# Reading a nanobody interface: side-chain replacements against a DUF2203 protein

The target was a bacterial protein of the DUF2203 family, possibly a single domain of it. Its binding site combined a largely nonpolar helical surface with charged side chains and neighbouring strands and loops.

Target sequence: MNPGATGEATLARQRFHKLFSAEEANQLLPRLQILIRELQVQANALRERIRELARADERLRGLDLPEVLERYPELAPLAARMSELAAEIESTGGLLKDIDLGLVDFPFEIGETGDGEVEIGFLCWQYGEPNIVAWHPLGDGFAGRRPLPGASKVYLN

The binder was a nanobody of 126 residues, numbered here sequentially rather than by an antibody scheme.

Starting sequence: QVQLQESGGGLVAAGGSLRLSCAASGNIILVVTFGWYRQAPGKERELVASINTRGRTNYADSVKGRFTISRDNAKNTVYLAMASLKPEDTAVYYCAARLLYLGSRDDDGAEGMDYWGQGTQVTVSS

Here is the predicted structure of the unmutated complex.
Amino acid sequence: MNPGATGEATLARQRFHKLFSAEEANQLLPRLQILIRELQVQANALRERIRELARADERLRGLDLPEVLERYPELAPLAARMSELAAEIESTGGLLKDIDLGLVDFPFEIGETGDGEVEIGFLCWQYGEPNIVAWHPLGDGFAGRRPLPGASKVYLN
Amino acid sequence: QVQLQESGGGLVAAGGSLRLSCAASGNIILVVTFGWYRQAPGKERELVASINTRGRTNYADSVKGRFTISRDNAKNTVYLAMASLKPEDTAVYYCAARLLYLGSRDDDGAEGMDYWGQGTQVTVSS
């Protein structure tokens, strides 16, 4: 065991319970595709119900989801189902960033800085991509995606 | 909105135990995951444990076998049972929640938890 390297690797995990390699994250994608698809179906159903209610209740315009649920508790079972799906996705260690686009981020070690500190970023996956080909630093989002070195998309029929 | 209030911190001798509580209120049906974090002086905030709406738990390596996260859905309270405490466990402990969100979360920043409590101090004397 290398005490110095072990200590820095341990510190790098302080913010997240798991750091991923691209290979580890790729192993989760088949299950994540299924969960994301189902979550998207439920999200569409919720939005349709909100749209119907908004025809008769103008106050729904401009409310966020928590405020809508306070006014219409009958939507709670659908929201609860969506929360359960999101929890299942995130139990992998991935972070659900956007339901409609199907974006999931996975914490990973970018590398060490010139002063020996470990940098953390996110492997970035979008529903429909067959493997992870991009990442972004902390503070950037999907728009700031950068290619992984040596990664290429594998397009399958 | 979700509100989180921690309690149960204090001073304890090394090898001792404490149980932290986090009372949650508001739109808690939207909570996907609750977490406990801690921050020692001069250090970055770190994840200690998390529990999702289905009861799945995760722990930092440094606390596995010593700490247990649990929740009581009837009381909307999340607990952190801490045993075999060490001086290095001294920190402010924060309860946090990650919620279901229909829009895009990450326009410009790193995101983890959406709501945080004010923190409770745990001090472990040697």

At the start, the binder's CDR1 loop lay against the target's helices, CDR2 reached target Ala87 and Glu88, and CDR3 extended from the helices to the strand bearing target Lys97. Every structure and binding outcome here came from computation rather than experiment. Each round altered the best design so far, called the reference, and was compared with it.

## Round 1: V32M

The first replacement evaluated was V32M, in CDR1, and this binder was predicted to bind far more weakly than the reference. Val32 had rested against target Ala86 and Ala87, whereas the variant could not be placed reliably. Methionine is also nonpolar, but longer and more flexible; the contacts did not reveal why it fared badly in this background. Valine stayed.

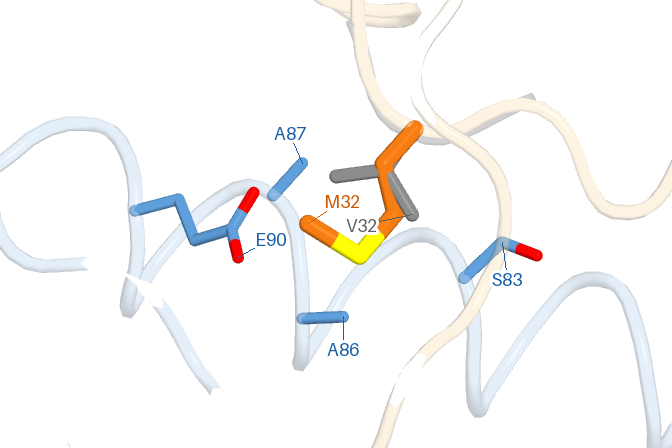
V32M laid onto the earlier pose by target Ser83, Ala86, Ala87 and Glu90, with the old side chain gray, the new one orange and target residues blue. Here and below, any dashes link polar atoms that lie close in one sampled model; only those that persist from model to model count as bonds in the text.

## Round 2: I29F, R98Y and D108L

When it came to I29F in CDR1, with R98Y and D108L in CDR3, predicted binding got worse. Phe29 kept isoleucine's contact with target Ala76 and traded Ala80 for Leu69 and Ala79. Tyr98 hydrogen-bonded to target Glu90, but lost arginine's salt bridge there and its bond to the Leu96 backbone. Asp108 had grazed target Gly139, while Leu108 found no stable partner. The lost charge pair was a plausible cost, though the replacements could not be separated. None was kept.

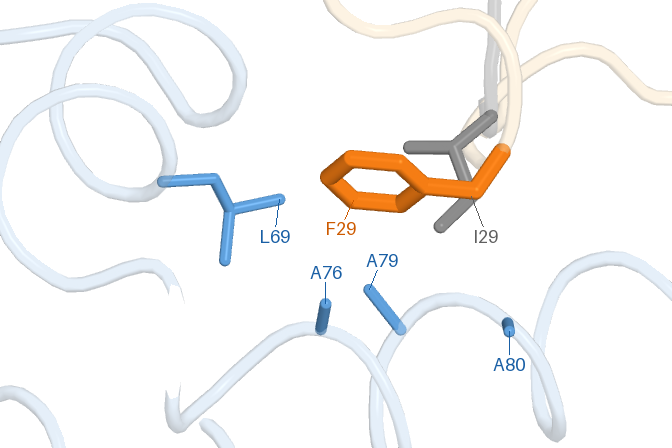
I29F beside target Leu69, Ala76, Ala79 and Ala80.

## Round 3: L99E

L99E, in CDR3, seemed to diminish predicted affinity greatly. Leu99 had made no lasting target contact, yet the glutamate variant had no dependable binding mode. The contacts therefore offered no explanation; perhaps leucine supported the loop's own shape. It was retained.

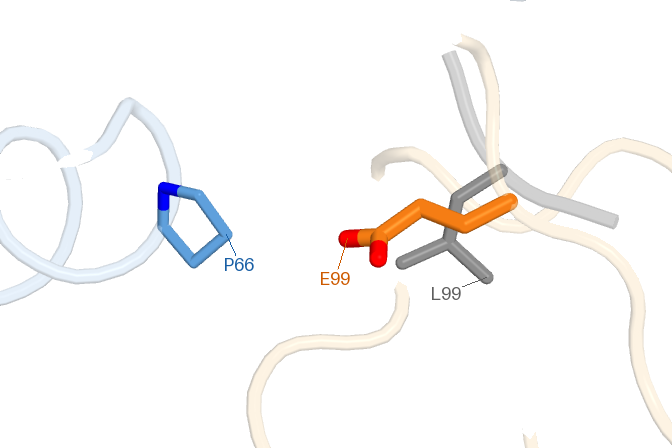
L99E with target Pro66.

## Round 4: G109S

It was G109S, in CDR3, that was evaluated next, and the result was a far looser predicted binder than the reference. Gly109 had only brushed target Lys97, and the variant's placement was uncertain. Glycine permits backbone angles and tight spaces that suit serine poorly, which may have mattered here. Gly109 stayed.

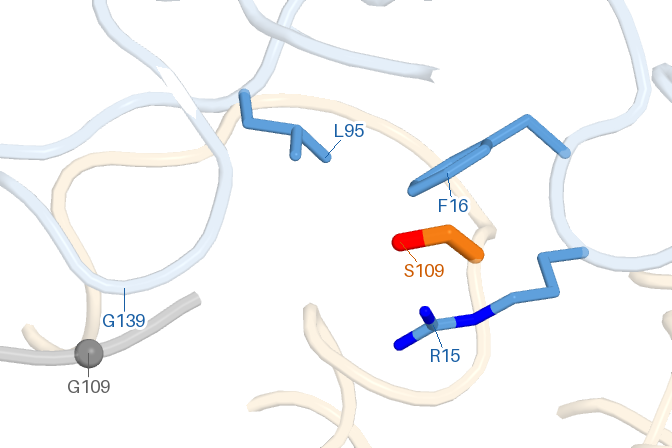
G109S laid onto the earlier pose near target Arg15, Phe16, Leu95 and Gly139.

## Round 5: R98G

With R98G, the binder was expected to bind far less tightly. Arg98 had formed a salt bridge with target Glu90 and a hydrogen bond to the Leu96 backbone. Glycine has no side chain to do either, and no trustworthy complex emerged. This single replacement suggested that arginine anchored CDR3, although added backbone flexibility could also have contributed. It was discarded.

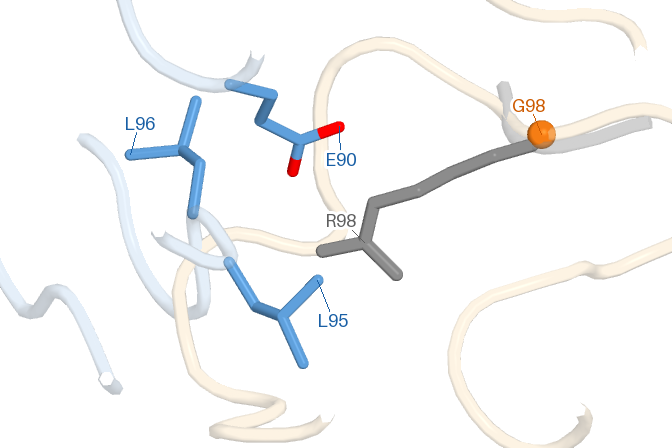
R98G laid onto the earlier pose by target Glu90, Leu95 and Leu96.

## Round 6: L30Y

Once edited by L30Y, in CDR1, the binder was predicted to bind less strongly. Leu30 had nestled against target Leu65, Pro66 and Leu69; tyrosine kept the latter two but lost Leu65. Binder Arg54 also came near target Arg81, a like charge. A flat ring with a polar tip probably fitted this nonpolar patch less well, and leucine remained.

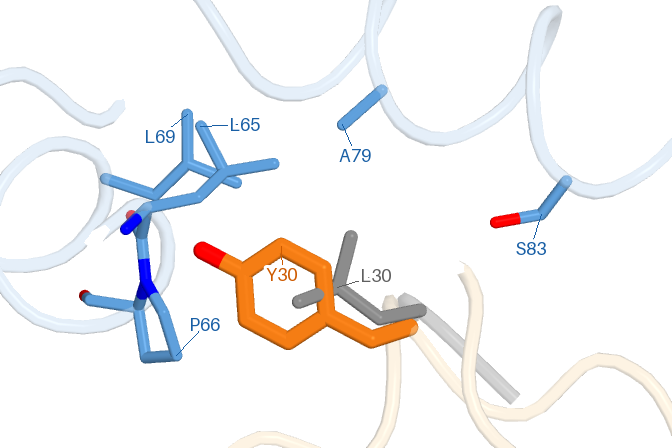
L30Y among target Leu65, Pro66, Leu69, Ala79 and Ser83.

## Round 7: I29M

Evaluation of I29M gave a binder predicted to bind more strongly than the reference. Methionine exchanged isoleucine's contacts with target Ala76 and Ala80 for Leu69, keeping the backbone hydrogen bond to Ser83. Elsewhere, the backbone of binder Asp107 gained a hydrogen bond to target Lys97, while binder Asn27 lost its bond to target Pro66. An unbranched, flexible side chain may have settled more easily between the helices. This design became the reference.

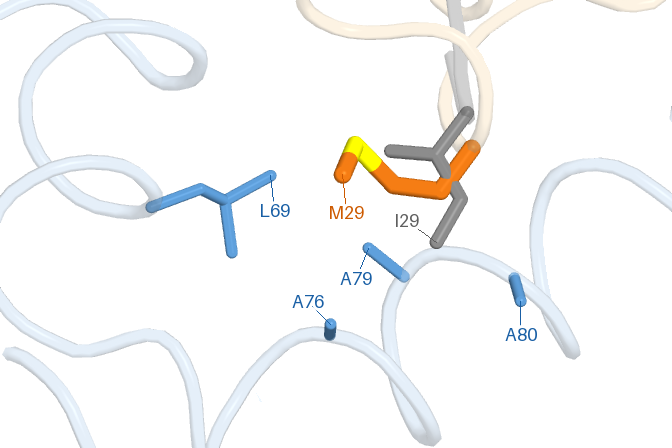
I29M beside target Leu69, Ala76, Ala79 and Ala80.

## Round 8: V32A

As for V32A, predicted binding got much worse. In the new reference, Val32 covered target Ser83, Ala86 and Ala87, but the alanine variant had no convincing placement. A lone methyl group probably reached too little of this surface. Size alone could not explain the position, however, since the larger methionine had also fared poorly in round 1. Valine was kept.

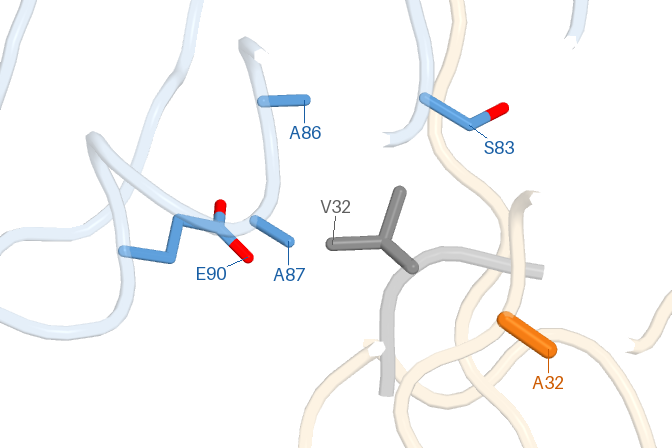
V32A laid onto the earlier pose by target Ser83, Ala86, Ala87 and Glu90.

## Round 9: N52S, T53V and R98P

N52S and T53V in CDR2, together with R98P, seemed to reduce predicted affinity sharply. Asn52 had lain against target Ala87 and hydrogen-bonded to its backbone, while Thr53 skimmed Ser83, Glu84 and Ala87. Serine shortened the first side chain, valine removed the second's hydroxyl, and proline could not supply Arg98's salt bridge. The complex was not reliably modelled. Given round 5, losing arginine might have sufficed, so the CDR2 replacements could not be judged. All were dropped.

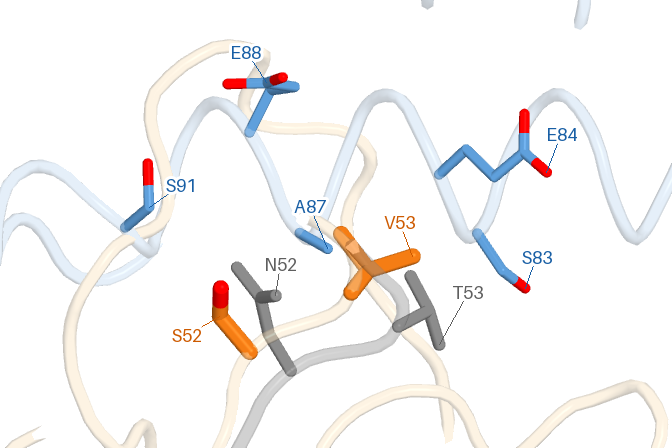
T53V and N52S laid onto the earlier pose near target Ser83, Glu84, Ala87, Glu88 and Ser91.

## Round 10: L102G

Next came L102G, in CDR3, which yielded a much looser predicted binder than the reference. Leu102 had leaned on target Leu65, with its backbone hydrogen-bonded to target Arg47. The glycine variant adopted no clear binding mode. Removing the side chain likely cost both nonpolar contact and loop stiffness, and leucine stayed.

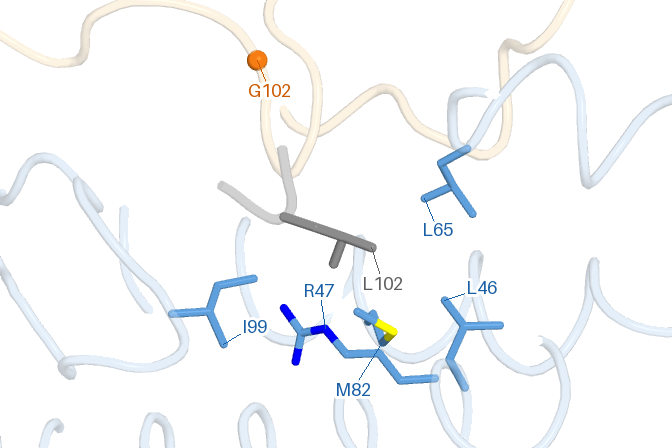
L102G laid onto the earlier pose among target Leu46, Arg47, Leu65, Met82 and Ile99.

## Round 11: M29K, G103Y and A110I

With M29K and the CDR3 replacements G103Y and A110I, the binder was expected to bind much less tightly. Met29 had contacted target Leu69, Gly103 had lightly touched Lys97 and Asp98, and Ala110 had sat against Arg15 and Phe16. The variant's position could not be settled. A charge on the nonpolar patch or added bulk in CDR3 could each have been responsible. The reference was unchanged.

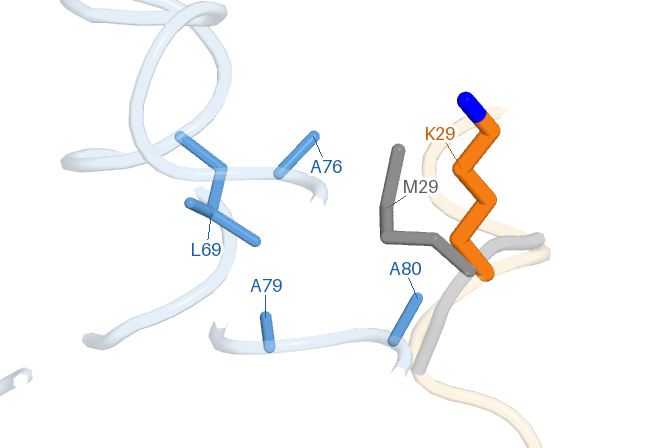
M29K beside target Leu69, Ala76, Ala79 and Ala80.

## Round 12: L100E

After L100E, in CDR3, the binder was predicted to bind far less strongly. Leu100 had pressed against target Met82, whereas no credible arrangement was found with glutamate. Burying a carboxylate without a charged partner strips away its water for little return, the likely difficulty here. Leucine was retained.

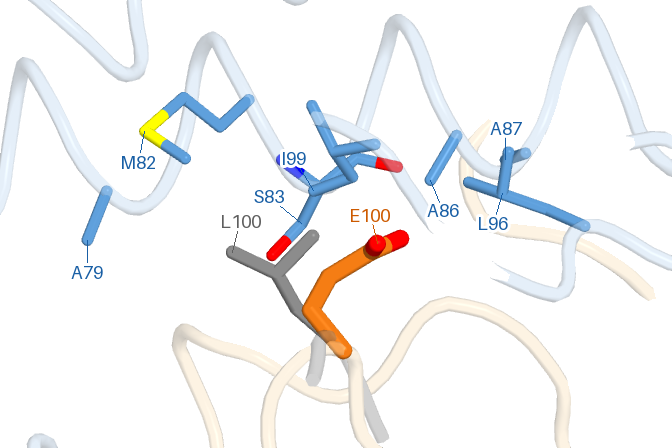
L100E laid onto the earlier pose near target Met82, Ser83, Ala86, Leu96 and Ile99.

## Round 13: Y101K

Y101K, in CDR3, was evaluated, and this binder was predicted to bind more strongly than the reference. Tyrosine and lysine alike made only glancing contact with target Ile99, so direct contacts did not explain the gain. Binder Leu102 newly met target Leu46, and binder Arg56 rested on target Ser91, suggesting an indirect adjustment of the fit. Lys101 was carried forward.

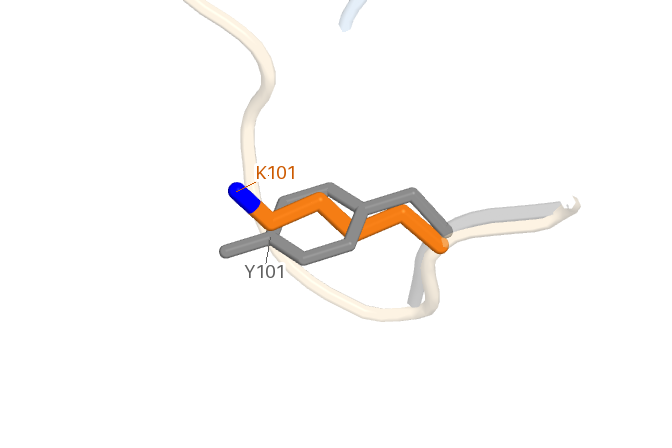
Y101K, with no target residue close enough to be drawn.

## Round 14: N58Y, R98M and D107M

When it came to N58Y in CDR2, with R98M and D107M in CDR3, predicted binding got far worse. Tyr58 kept the contact with target His17 and added a hydrogen bond to the Gln14 backbone. Uncharged Met98, however, only grazed target Glu90, and Met107 remained as marginal to target Lys97 as aspartate had been. Binder Leu102 and Arg105 also lost side-chain contact with target Leu46 and Lys97, respectively. The missing salt bridge was again a suspect, though not isolated. Nothing was kept.

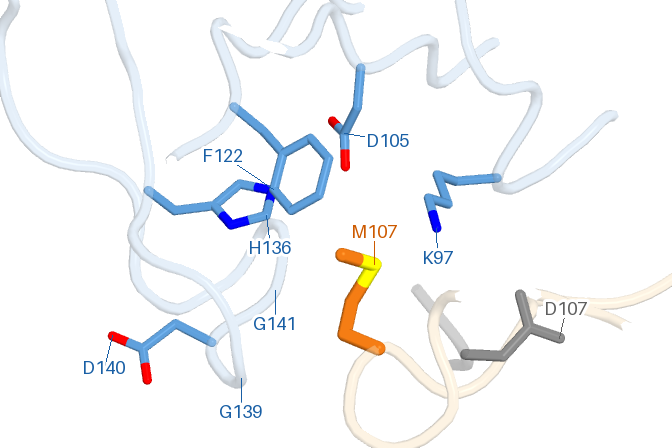
D107M, with the old binder laid onto the new pose, near target Lys97, Asp105, Phe122 and Gly139.

## Round 15: L102F

L102F seemed to diminish predicted affinity. Phenylalanine kept leucine's contacts with target Leu46 and Leu65 and added Ala43 and Met82, so the contacts alone did not explain the decline. Touching more residues need not mean fitting better, and the rigid ring may have been awkward to accommodate. With round 10, this pointed to a preference for intermediate size. Leu102 stayed.

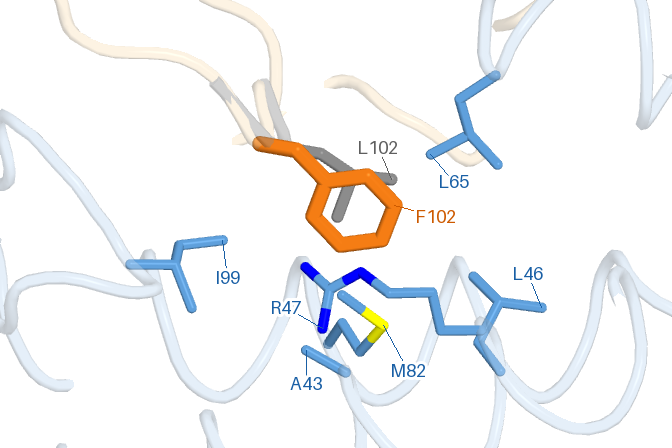
L102F among target Ala43, Leu46, Arg47, Leu65, Met82 and Ile99.

## Round 16: V32M, D108E and E111D

It was V32M, with D108E and E111D in CDR3, that was evaluated here, giving a tighter predicted binder than the reference. Met32 kept valine's contacts with target Ala86 and Ala87 and extended to Ser83 and Glu90. Residue 108 left target Leu138 and hydrogen-bonded to Arg15 through its own backbone. Where Glu111 had merely brushed target Arg15, the shorter Asp111 formed a salt bridge with it and lay against Phe16 and Leu95.

No single replacement could be credited. V32M alone had fared badly in round 1, so its accommodation presumably depended on its companions or on Met29 and Lys101. All three replacements were kept.

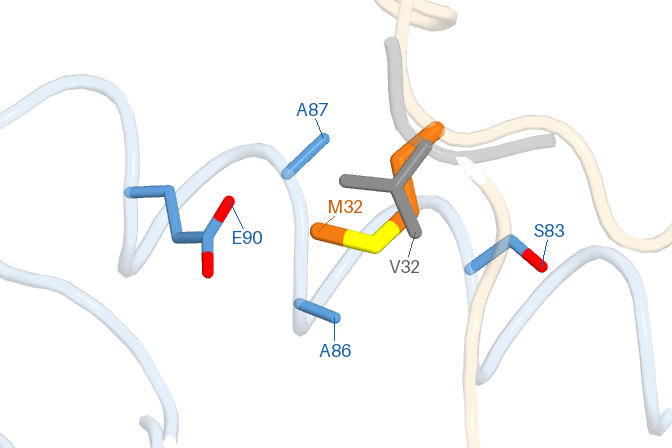
V32M beside target Ser83, Ala86, Ala87 and Glu90.

## The resulting design

The round 16 design was the best overall, carrying I29M, V32M, Y101K, D108E and E111D. It was predicted to bind far better than the start, with a confidently modelled interface. In this model, binder Asp107 also formed a salt bridge with target Lys97 and hydrogen bonds to the backbone from Gly139 to Gly141.

Final sequence: QVQLQESGGGLVAAGGSLRLSCAASGNIMLVMTFGWYRQAPGKERELVASINTRGRTNYADSVKGRFTISRDNAKNTVYLAMASLKPEDTAVYYCAARLLKLGSRDDEGADGMDYWGQGTQVTVSS

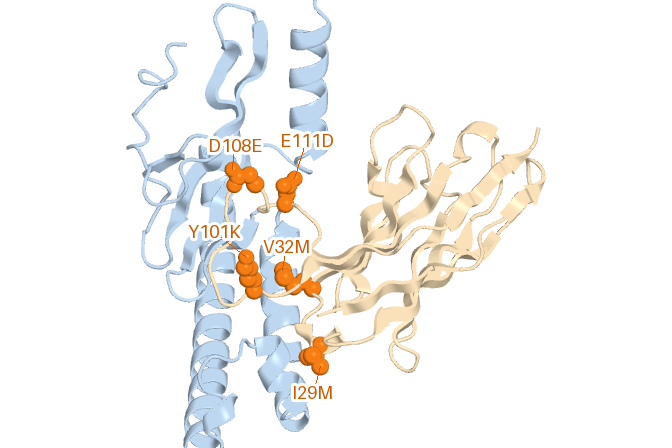
The whole final complex, with the target pale blue, the binder pale orange and side chains differing from the start as orange spheres.

## What this target wants from a binder

The predictions favored nonpolar, nonaromatic side chains against the target's helices: binder Met29 and Leu30 around target Leu69, Leu100 on Met82, and Leu102 on Leu65. Binder position 32 appeared to need more than alanine over target Ala86 and Ala87, with methionine accepted only in the later combination.

Around this core, the favored design paired charges: binder Arg98 with target Glu90, Arg56 with Glu88, Asp107 with Lys97, and Asp111 with Arg15. Arg98 had the firmest support, since every variant lacking it was predicted to bind worse; the other pairs were never tested alone.

The predictions argued against glutamate at binder positions 99 and 100, tyrosine at 30, and glycine or phenylalanine at 102. They also favored Lys101 and an intact Gly109, indicating that CDR3 residues with little direct target contact could still shape the interface.